# A minibinder on the helix and strand surface of a bacterial lysozyme

The surface covered by the binder, on a lysozyme from Pseudomonadota, ran from a group of helices across to a stretch of β-strands. It was rich in arginine and lysine, with aromatic side chains and threonines set among them. Every structure described here, and every gain, loss or lack of change in binding, was estimated by computation rather than measured.

The target sequence was: MSESIRIATPLTKLSEGLRLRSYVCPAGKLTIGYGHTGYDVTPGLTITQERADALLEADLAKALAGVRKYVHVPLTAQQEAALVDFVFNLGAERLRTSTLLRLLNSGNYASVSTQLPRWVYGEVNGKAKRLPGLIVRRRANVAMWETRS

The starting minibinder was: MVVEHYDGNTGSLLGIYTESGKSERVDRSKYDYVWIVALEDEELLANLDVFRDGSVDVDQMRASKDEIREIVEILKELGLPVSFEELLKHRQ

Modelled complex:
Amino acid sequence: MSESIRIATPLTKLSEGLRLRSYVCPAGKLTIGYGHTGYDVTPGLTITQERADALLEADLAKALAGVRKYVHVPLTAQQEAALVDFVFNLGAERLRTSTLLRLLNSGNYASVSTQLPRWVYGEVNGKAKRLPGLIVRRRANVAMWETRS
Amino acid sequence: MVVEHYDGNTGSLLGIYTESGKSERVDRSKYDYVWIVALEDEELLANLDVFRDGSVDVDQMRASKDEIREIVEILKELGLPVSFEELLKHRQ
């Protein structure tokens, strides 16, 4: 397990919460565990805690791969973990096309602390609304980003 | 329509444009870029940055063509002119 995944895991667990029986999330997707979606999630599916942890680790590894694909400047483990949680929550495509990424890849590390808090709009019945849970999560991403190694 | 505008570097609020209230024009020379959030009934329409050189980055564009025209006119009033065509290409 990479250090950045180890660092990100508690925040991602807290922010996503745990469900051991599949449900439909507000965005209309079948979901289980710690925010896991995909073709492997069917109505009525039940998993163990151990399976939920394994899915989370795999999903975080996928998020890390996205971060490393698009970020072309050095990151500390804390900085990488902040972006891992960001990509887990919002997807690698959001990172790829963001002002955040363009500024970071130009060497502007400080800008990430002001760019992260703007990502607070989530889908509620087809409309993008400012969500208190996302505000809290972005603050945690900023705190992680700003942590000295 | 509501248009919030912020110092891009600090995140500090510069003003909120509403139809009933006037916002002061932004002195764009004071900022590397200005972060813009356009809203209708608290729904996000656009999330973008206007840079000092006039270039634009668009993080999210959910606005209709007509709403983009309105955003362009509001930004012009704020001293932050942007190209309608530049914003329109992000409507995907």

The binder was 92 residues long, so any residue numbered higher belongs to the target. Its third strand lay against L103, Q115, R118 and Y121, its fourth reached from T99 to K127 and A128, and its fifth met T99, R102, R118 and W119. Each design was made from, and compared with, the best one so far, called the template.

## The fourth strand and the loops

The first mutation, N47I, replaced an asparagine on the fourth strand that hydrogen-bonded to the target's R118. The variant's predicted affinity was lower than that of the starting design, which remained the template. I47 lay against Y121 instead, and the binder's R62 lost a hydrogen bond to G126 and came close to the like-charged R94. The new nonpolar contact apparently did not repay the polar ones given up.

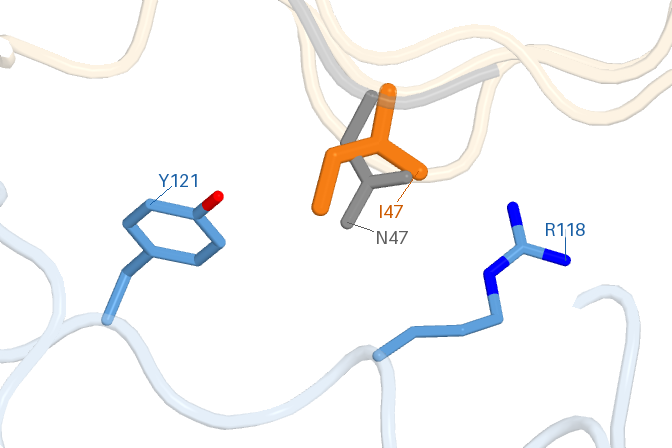
N47I beside R118 and Y121, with the old side chain in gray, the new one in orange and target residues in blue. Here and below, any dashes link polar atoms that lie close in one sampled model; a bond that most other predictions lack is treated as absent in the text.

R62W altered a loop arginine that formed a salt bridge with E123, hydrogen-bonded to the backbone of G126 and rested on A128. Given this mutation, the model expected improved binding, and the design became the template. W62 packed against E123 and A128, while the binder's E43 gained a salt bridge to K127 and E4 lost one to R130. A broad, neutral ring may have suited this basic surface better than another positive charge.

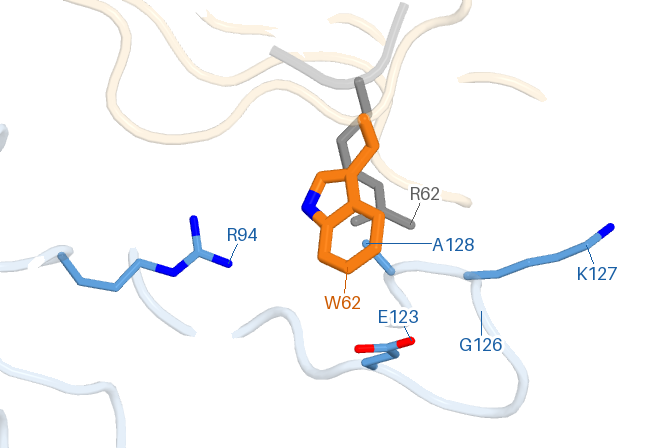
R62W with the target's R94, E123, G126, K127 and A128.

N9D and G21S were made together in loops, where N9 only grazed T114 and G21 had no lasting contact with the target. The double mutant was predicted to bind more avidly than the template, and both mutations were carried forward. Neither position gained a contact, but R118 exchanged its bonds with N47, D49 and D59 for a hydrogen bond to the backbone of G8, and L44 settled against A128. The effect seemed indirect and could not be assigned to either mutation alone.

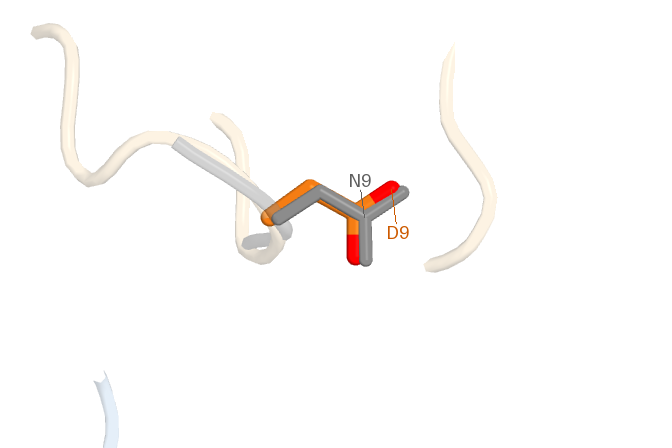
N9D, with no target residue close enough to be drawn.

## The third strand and the edge of the interface

Y33I replaced a third-strand tyrosine that lay on T99 and L103 and hydrogen-bonded to Q115. This mutation greatly weakened the computed interaction and was not kept. I33 retained only the contact with L103, and R118 turned from G8 back to N47 and D49. Isoleucine probably lacked both the reach to span this helical patch and the hydroxyl needed to engage Q115.

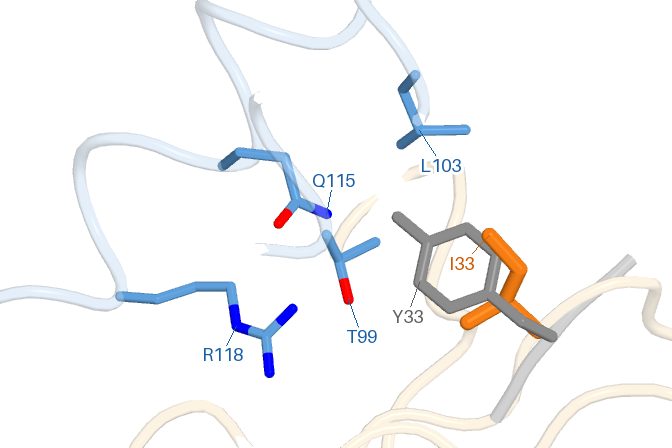
Y33I with the target's T99, L103, Q115 and R118.

The next design combined L39M and E43H. L39 had packed against Y121, and E43 had lain along K127, forming salt bridges with it and with K129. With both mutations made, the binder was predicted to bind worse, so the template stood. M39 scarcely reached Y121, and H43 touched both lysines without pairing with their charges. Looser packing, lost charge or both could have been responsible.

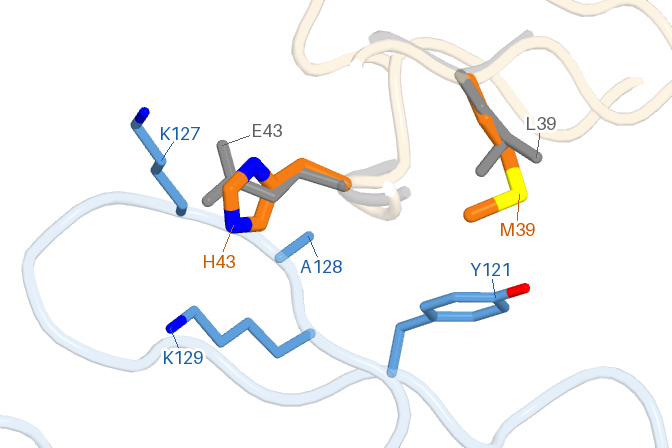
E43H and L39M with the target's Y121, K127, A128 and K129.

W62R returned arginine to the loop position where tryptophan packed against E123 and A128. The variant showed poorer predicted binding, and tryptophan was retained. R62 recovered its salt bridge with E123 and its hydrogen bond to G126, but elsewhere the contacts of G8 with R118, Y33 with T99 and F51 with R102 disappeared. The preference for tryptophan thus held in a second background, perhaps because the ring seated the whole binder more favorably.

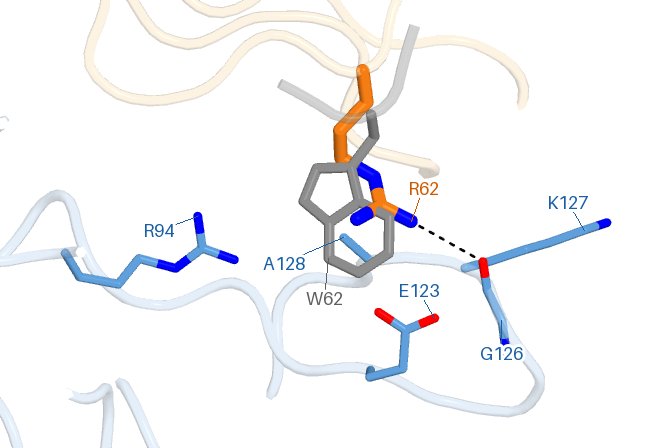
W62R with the target's R94, E123, G126, K127 and A128.

## The fifth strand and the surface around W119

D59Q lengthened and neutralized a fifth-strand aspartate that hydrogen-bonded to the backbone of T99 and lay against W119. The computed affinity fell below that of the template, which was kept. Q59 preserved both contacts and added others with S98 and T99, yet D57 no longer packed on T99 and G8 lost its bond to R118. The longer side chain may have been accommodated at its neighbors' expense.

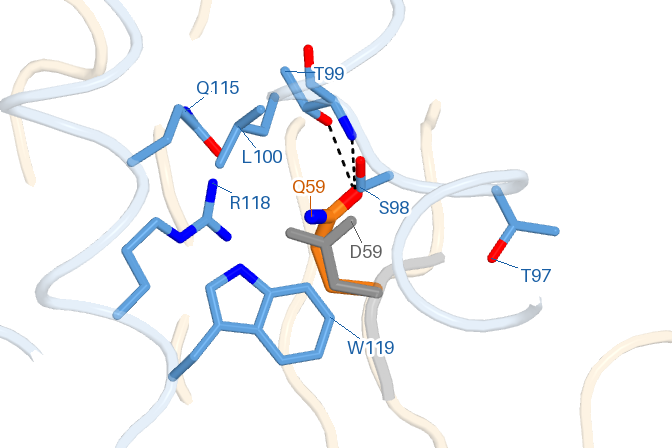
D59Q with target residues including S98, T99, R118 and W119.

Q60S shortened the adjacent glutamine, which packed against W119 and hydrogen-bonded to the backbone of Y121. The model expected sharply diminished binding, and the mutation was dropped. S60 made neither contact and merely brushed R94. Serine, though polar, was presumably too short to cross W119 and reach the target's backbone.

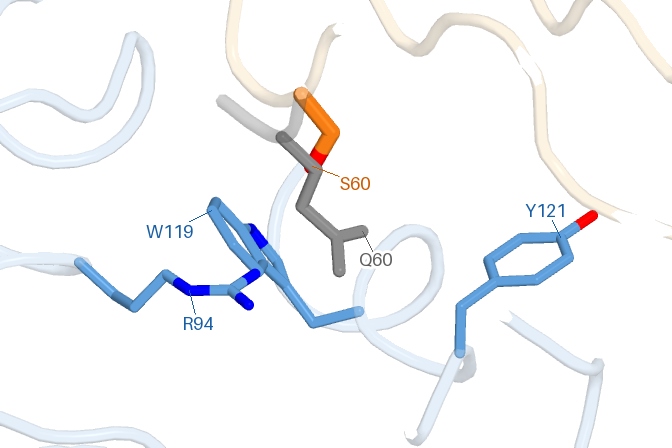
Q60S with the target's R94, W119 and Y121.

Q60L put a nonpolar side chain in place of the same glutamine, the partner of W119 and Y121. This binder was predicted to bind far less avidly than the template and was also set aside. Like serine, leucine lost both contacts and only skimmed R94. Together the two variants suggested that the position needed length and a hydrogen-bonding tip, which the glutamine amide supplied.

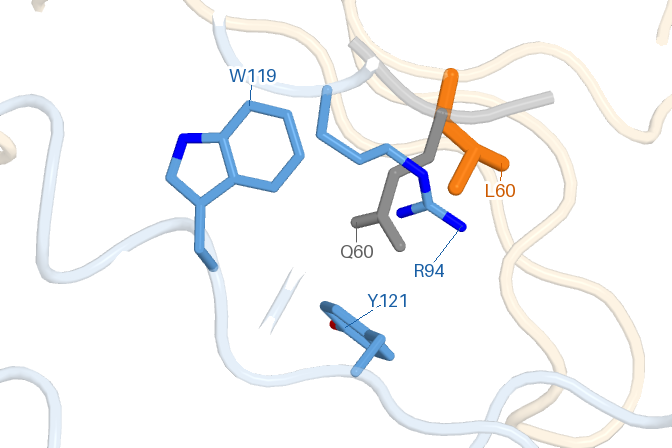
Q60L with the target's R94, W119 and Y121.

E43F and D59S together removed the glutamate paired with K127 and K129 and the aspartate that met W119 and the T99 backbone. The pair weakened the modelled interaction, and neither was adopted. F43 lay against both lysines without salt bridges, although the binder's E42 formed one with K129. S59 still touched W119 but missed T99, and Q60 slipped off W119. Either mutation could have accounted for the decline.

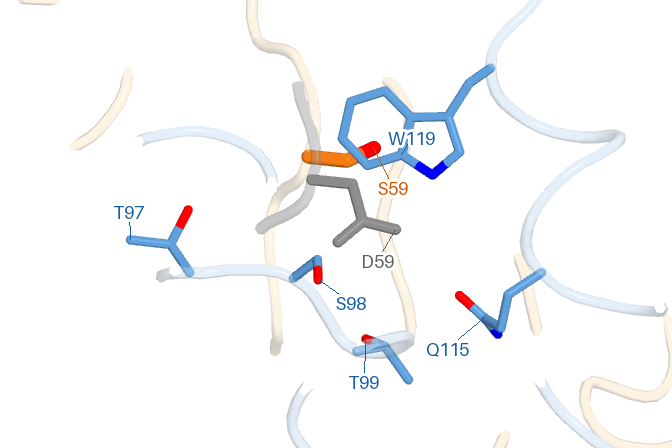
D59S with target residues including S98, T99 and W119.

Y33R and D59L changed the tyrosine that contacted T99, L103 and Q115 along with the aspartate that contacted T99 and W119. Binding was predicted to be much worse, leaving the template unchanged. The binder could not be placed reliably on the target, so no new contacts could be read. An added positive charge near a basic surface and a side chain unable to hydrogen-bond to T99 were both plausible, but inseparable, causes.

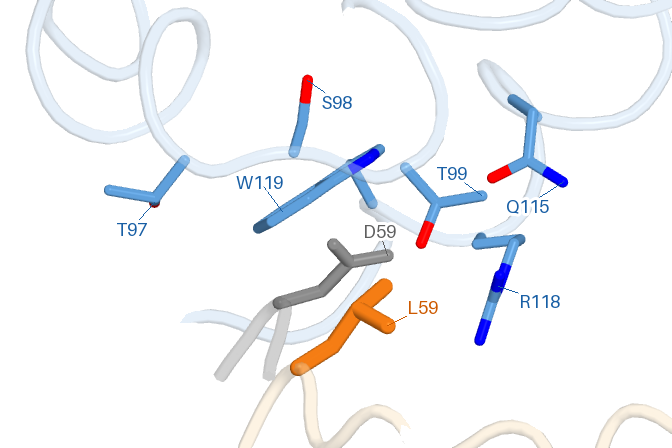
D59L with target residues including T99, R118 and W119.

## Around R118 and T99

G8S added a side chain to the loop glycine whose backbone hydrogen-bonded to R118. The variant showed much poorer computed binding and was discarded. S8 lost that bond and made only glancing contact with T114, while R118 returned to N47, D49 and D59. Glycine adopts backbone conformations that other residues disfavor, and the loop may have needed that freedom, or simply the space, to meet the arginine.

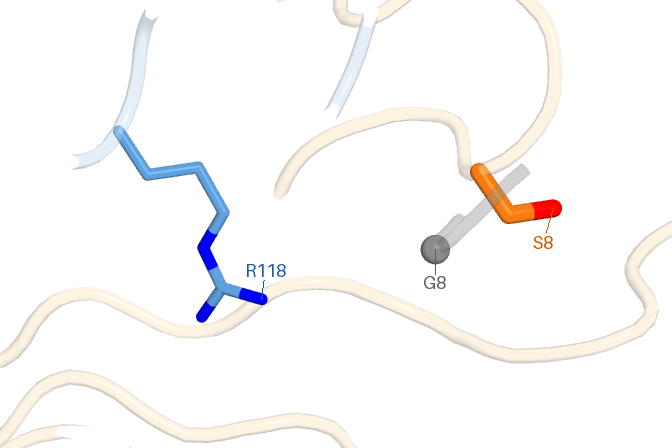
G8S beside the target's R118.

D49N removed the charge from a fourth-strand aspartate that packed against T99 and hydrogen-bonded to it. The predicted affinity was higher than the template's, and this design took its place. N49 made the same contacts, and the only other change was that D57 ceased to pack on R102, so the contacts did not explain the gain. Since D49 had no salt bridge to R118 in the template, an amide may have been less costly to hold at the interface than an unpaired carboxylate.

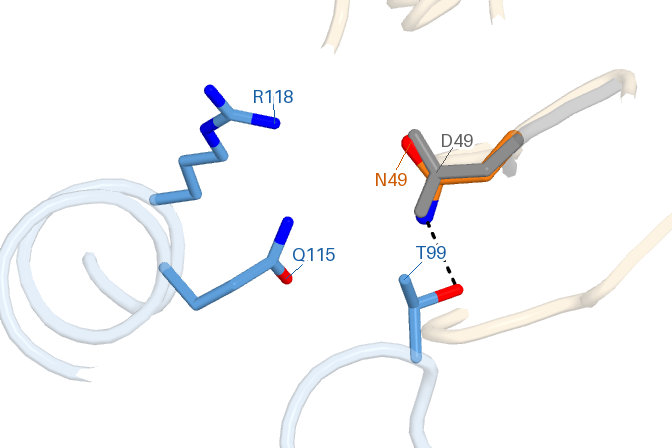
D49N with the target's T99, Q115 and R118.

D59E kept the charge but lengthened the aspartate that met W119 and the T99 backbone. For this mutation the model expected greatly diminished binding, and D59 was retained. E59 preserved those contacts and added packing and hydrogen bonding with T99, so no lost contact accounted for the result. Because glutamine had also been disfavored here, the extra methylene was the likeliest fault.

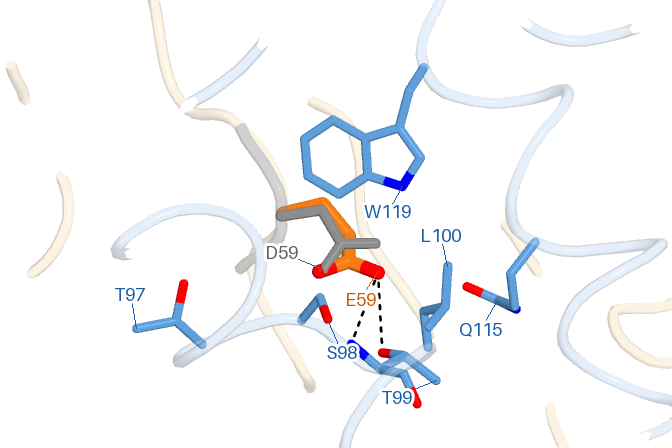
D59E with target residues including T99, Q115 and W119.

## The helical patch and the lysine-bearing strand

Y33H and L39P both fell on the third strand, where Y33 contacted T99, L103 and Q115 and L39 lay on Y121. The double mutant was predicted to bind far less avidly than the template and was not pursued. H33 barely reached Q115 and R118, P39 held no steady contact, and Q60 lost its bond to Y121. The smaller ring may have fallen short, and proline, lacking a backbone NH, may have distorted the strand, but their shares could not be separated.

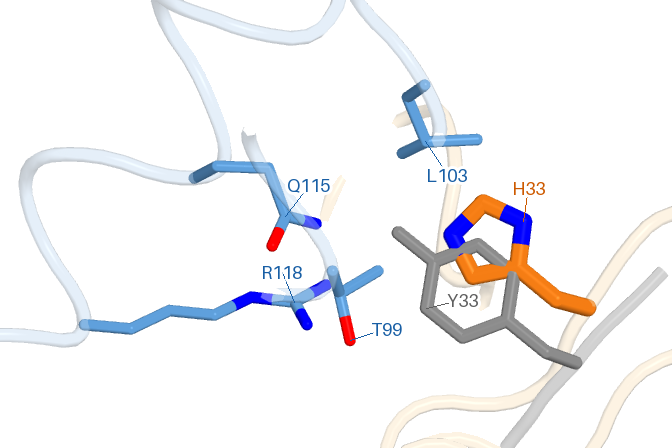
Y33H with the target's T99, L103, Q115 and R118.

E43D shortened the glutamate that formed salt bridges with K127 and K129. It left the computed interaction essentially as it was, and the template kept E43. D43 still lay against K127 but paired only with K129. Long, flexible lysines could presumably adapt to either acid, making the exact reach unimportant.

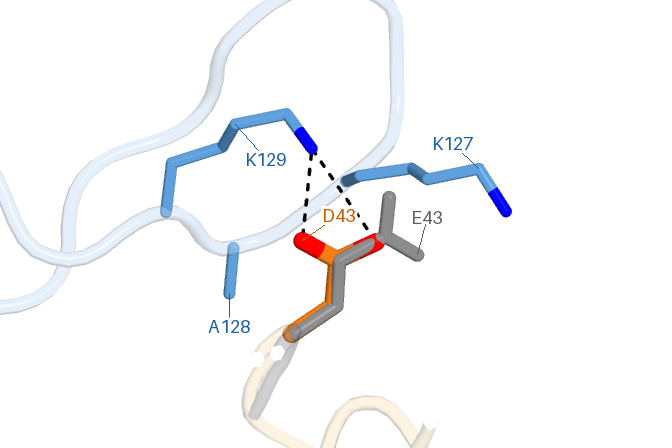
E43D with the target's K127, A128 and K129.

F51E replaced a fourth-strand phenylalanine that packed against R102. With this mutation the binder was predicted to bind much worse, and phenylalanine stayed. E51 formed a salt bridge with R102, but the hydrogen bonds from G8 to R118 and from Q60 to Y121 were lost. An aromatic face against the arginine seemed to be worth more than an ion pair, possibly because it helped to hold the binder in register.

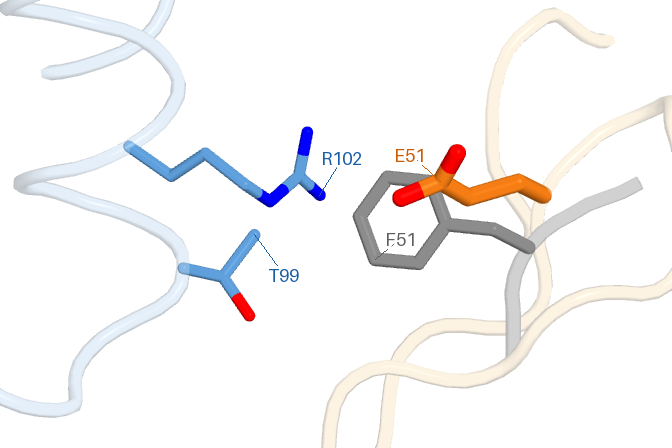
F51E with the target's T99 and R102.

E42R reversed the charge of a loop residue that only lightly touched Y121 and A128. The variant showed about the same predicted binding, and the template was unchanged. R42 just grazed A128, suggesting that the position lay too far toward the periphery for its charge to matter.

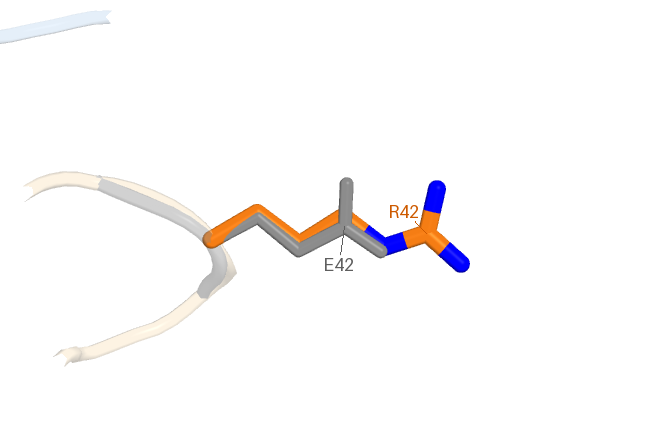
E42R, with no target residue close enough to be drawn.

## What the target wanted from a binder

The best design carried N9D, G21S, D49N and R62W. It was predicted to bind far better than the starting design, with a confidently modelled interface.

Its sequence was: MVVEHYDGDTGSLLGIYTESSKSERVDRSKYDYVWIVALEDEELLANLNVFRDGSVDVDQMWASKDEIREIVEILKELGLPVSFEELLKHRQ

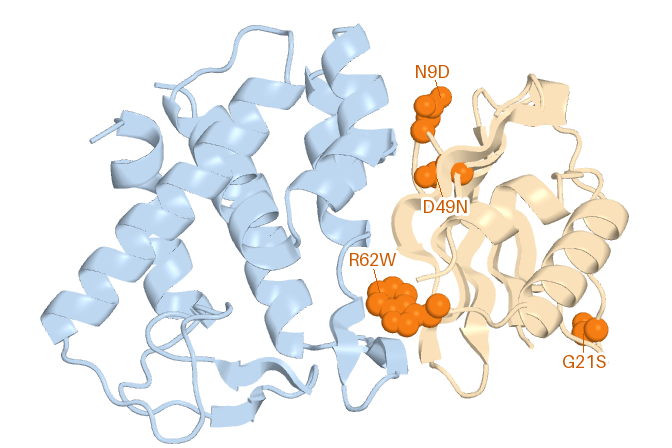
The final complex, with the target in pale blue, the binder in pale orange and side chains that differ from the start as orange spheres.

The predictions favored aromatic side chains at three separate places on the binder: tyrosine at 33, spanning T99 and L103 and bonding to Q115; phenylalanine at 51, against R102; and tryptophan at 62, over A128. Between them they favored polar residues of closely matched size, namely a neutral asparagine at 49 against T99, a short aspartate at 59 for the T99 backbone, and a glutamine at 60 reaching across W119 to the Y121 backbone. Near R118 they preferred glycine at 8 and, in the starting background, asparagine over isoleucine at 47.

Either acid served at 43 beside the lysines, and position 42 tolerated charge reversal. W35 on R118, L39 and L44 on Y121, and D57 paired with R102 completed the interface, although none was tested alone. The predictions argued against shrinking the aromatic residues, lengthening residue 59, replacing the amide at 60 or adding a side chain at 8. They also argued against pursuing salt bridges for their own sake, since on this basic surface new ion pairs repeatedly appeared in designs expected to bind less well.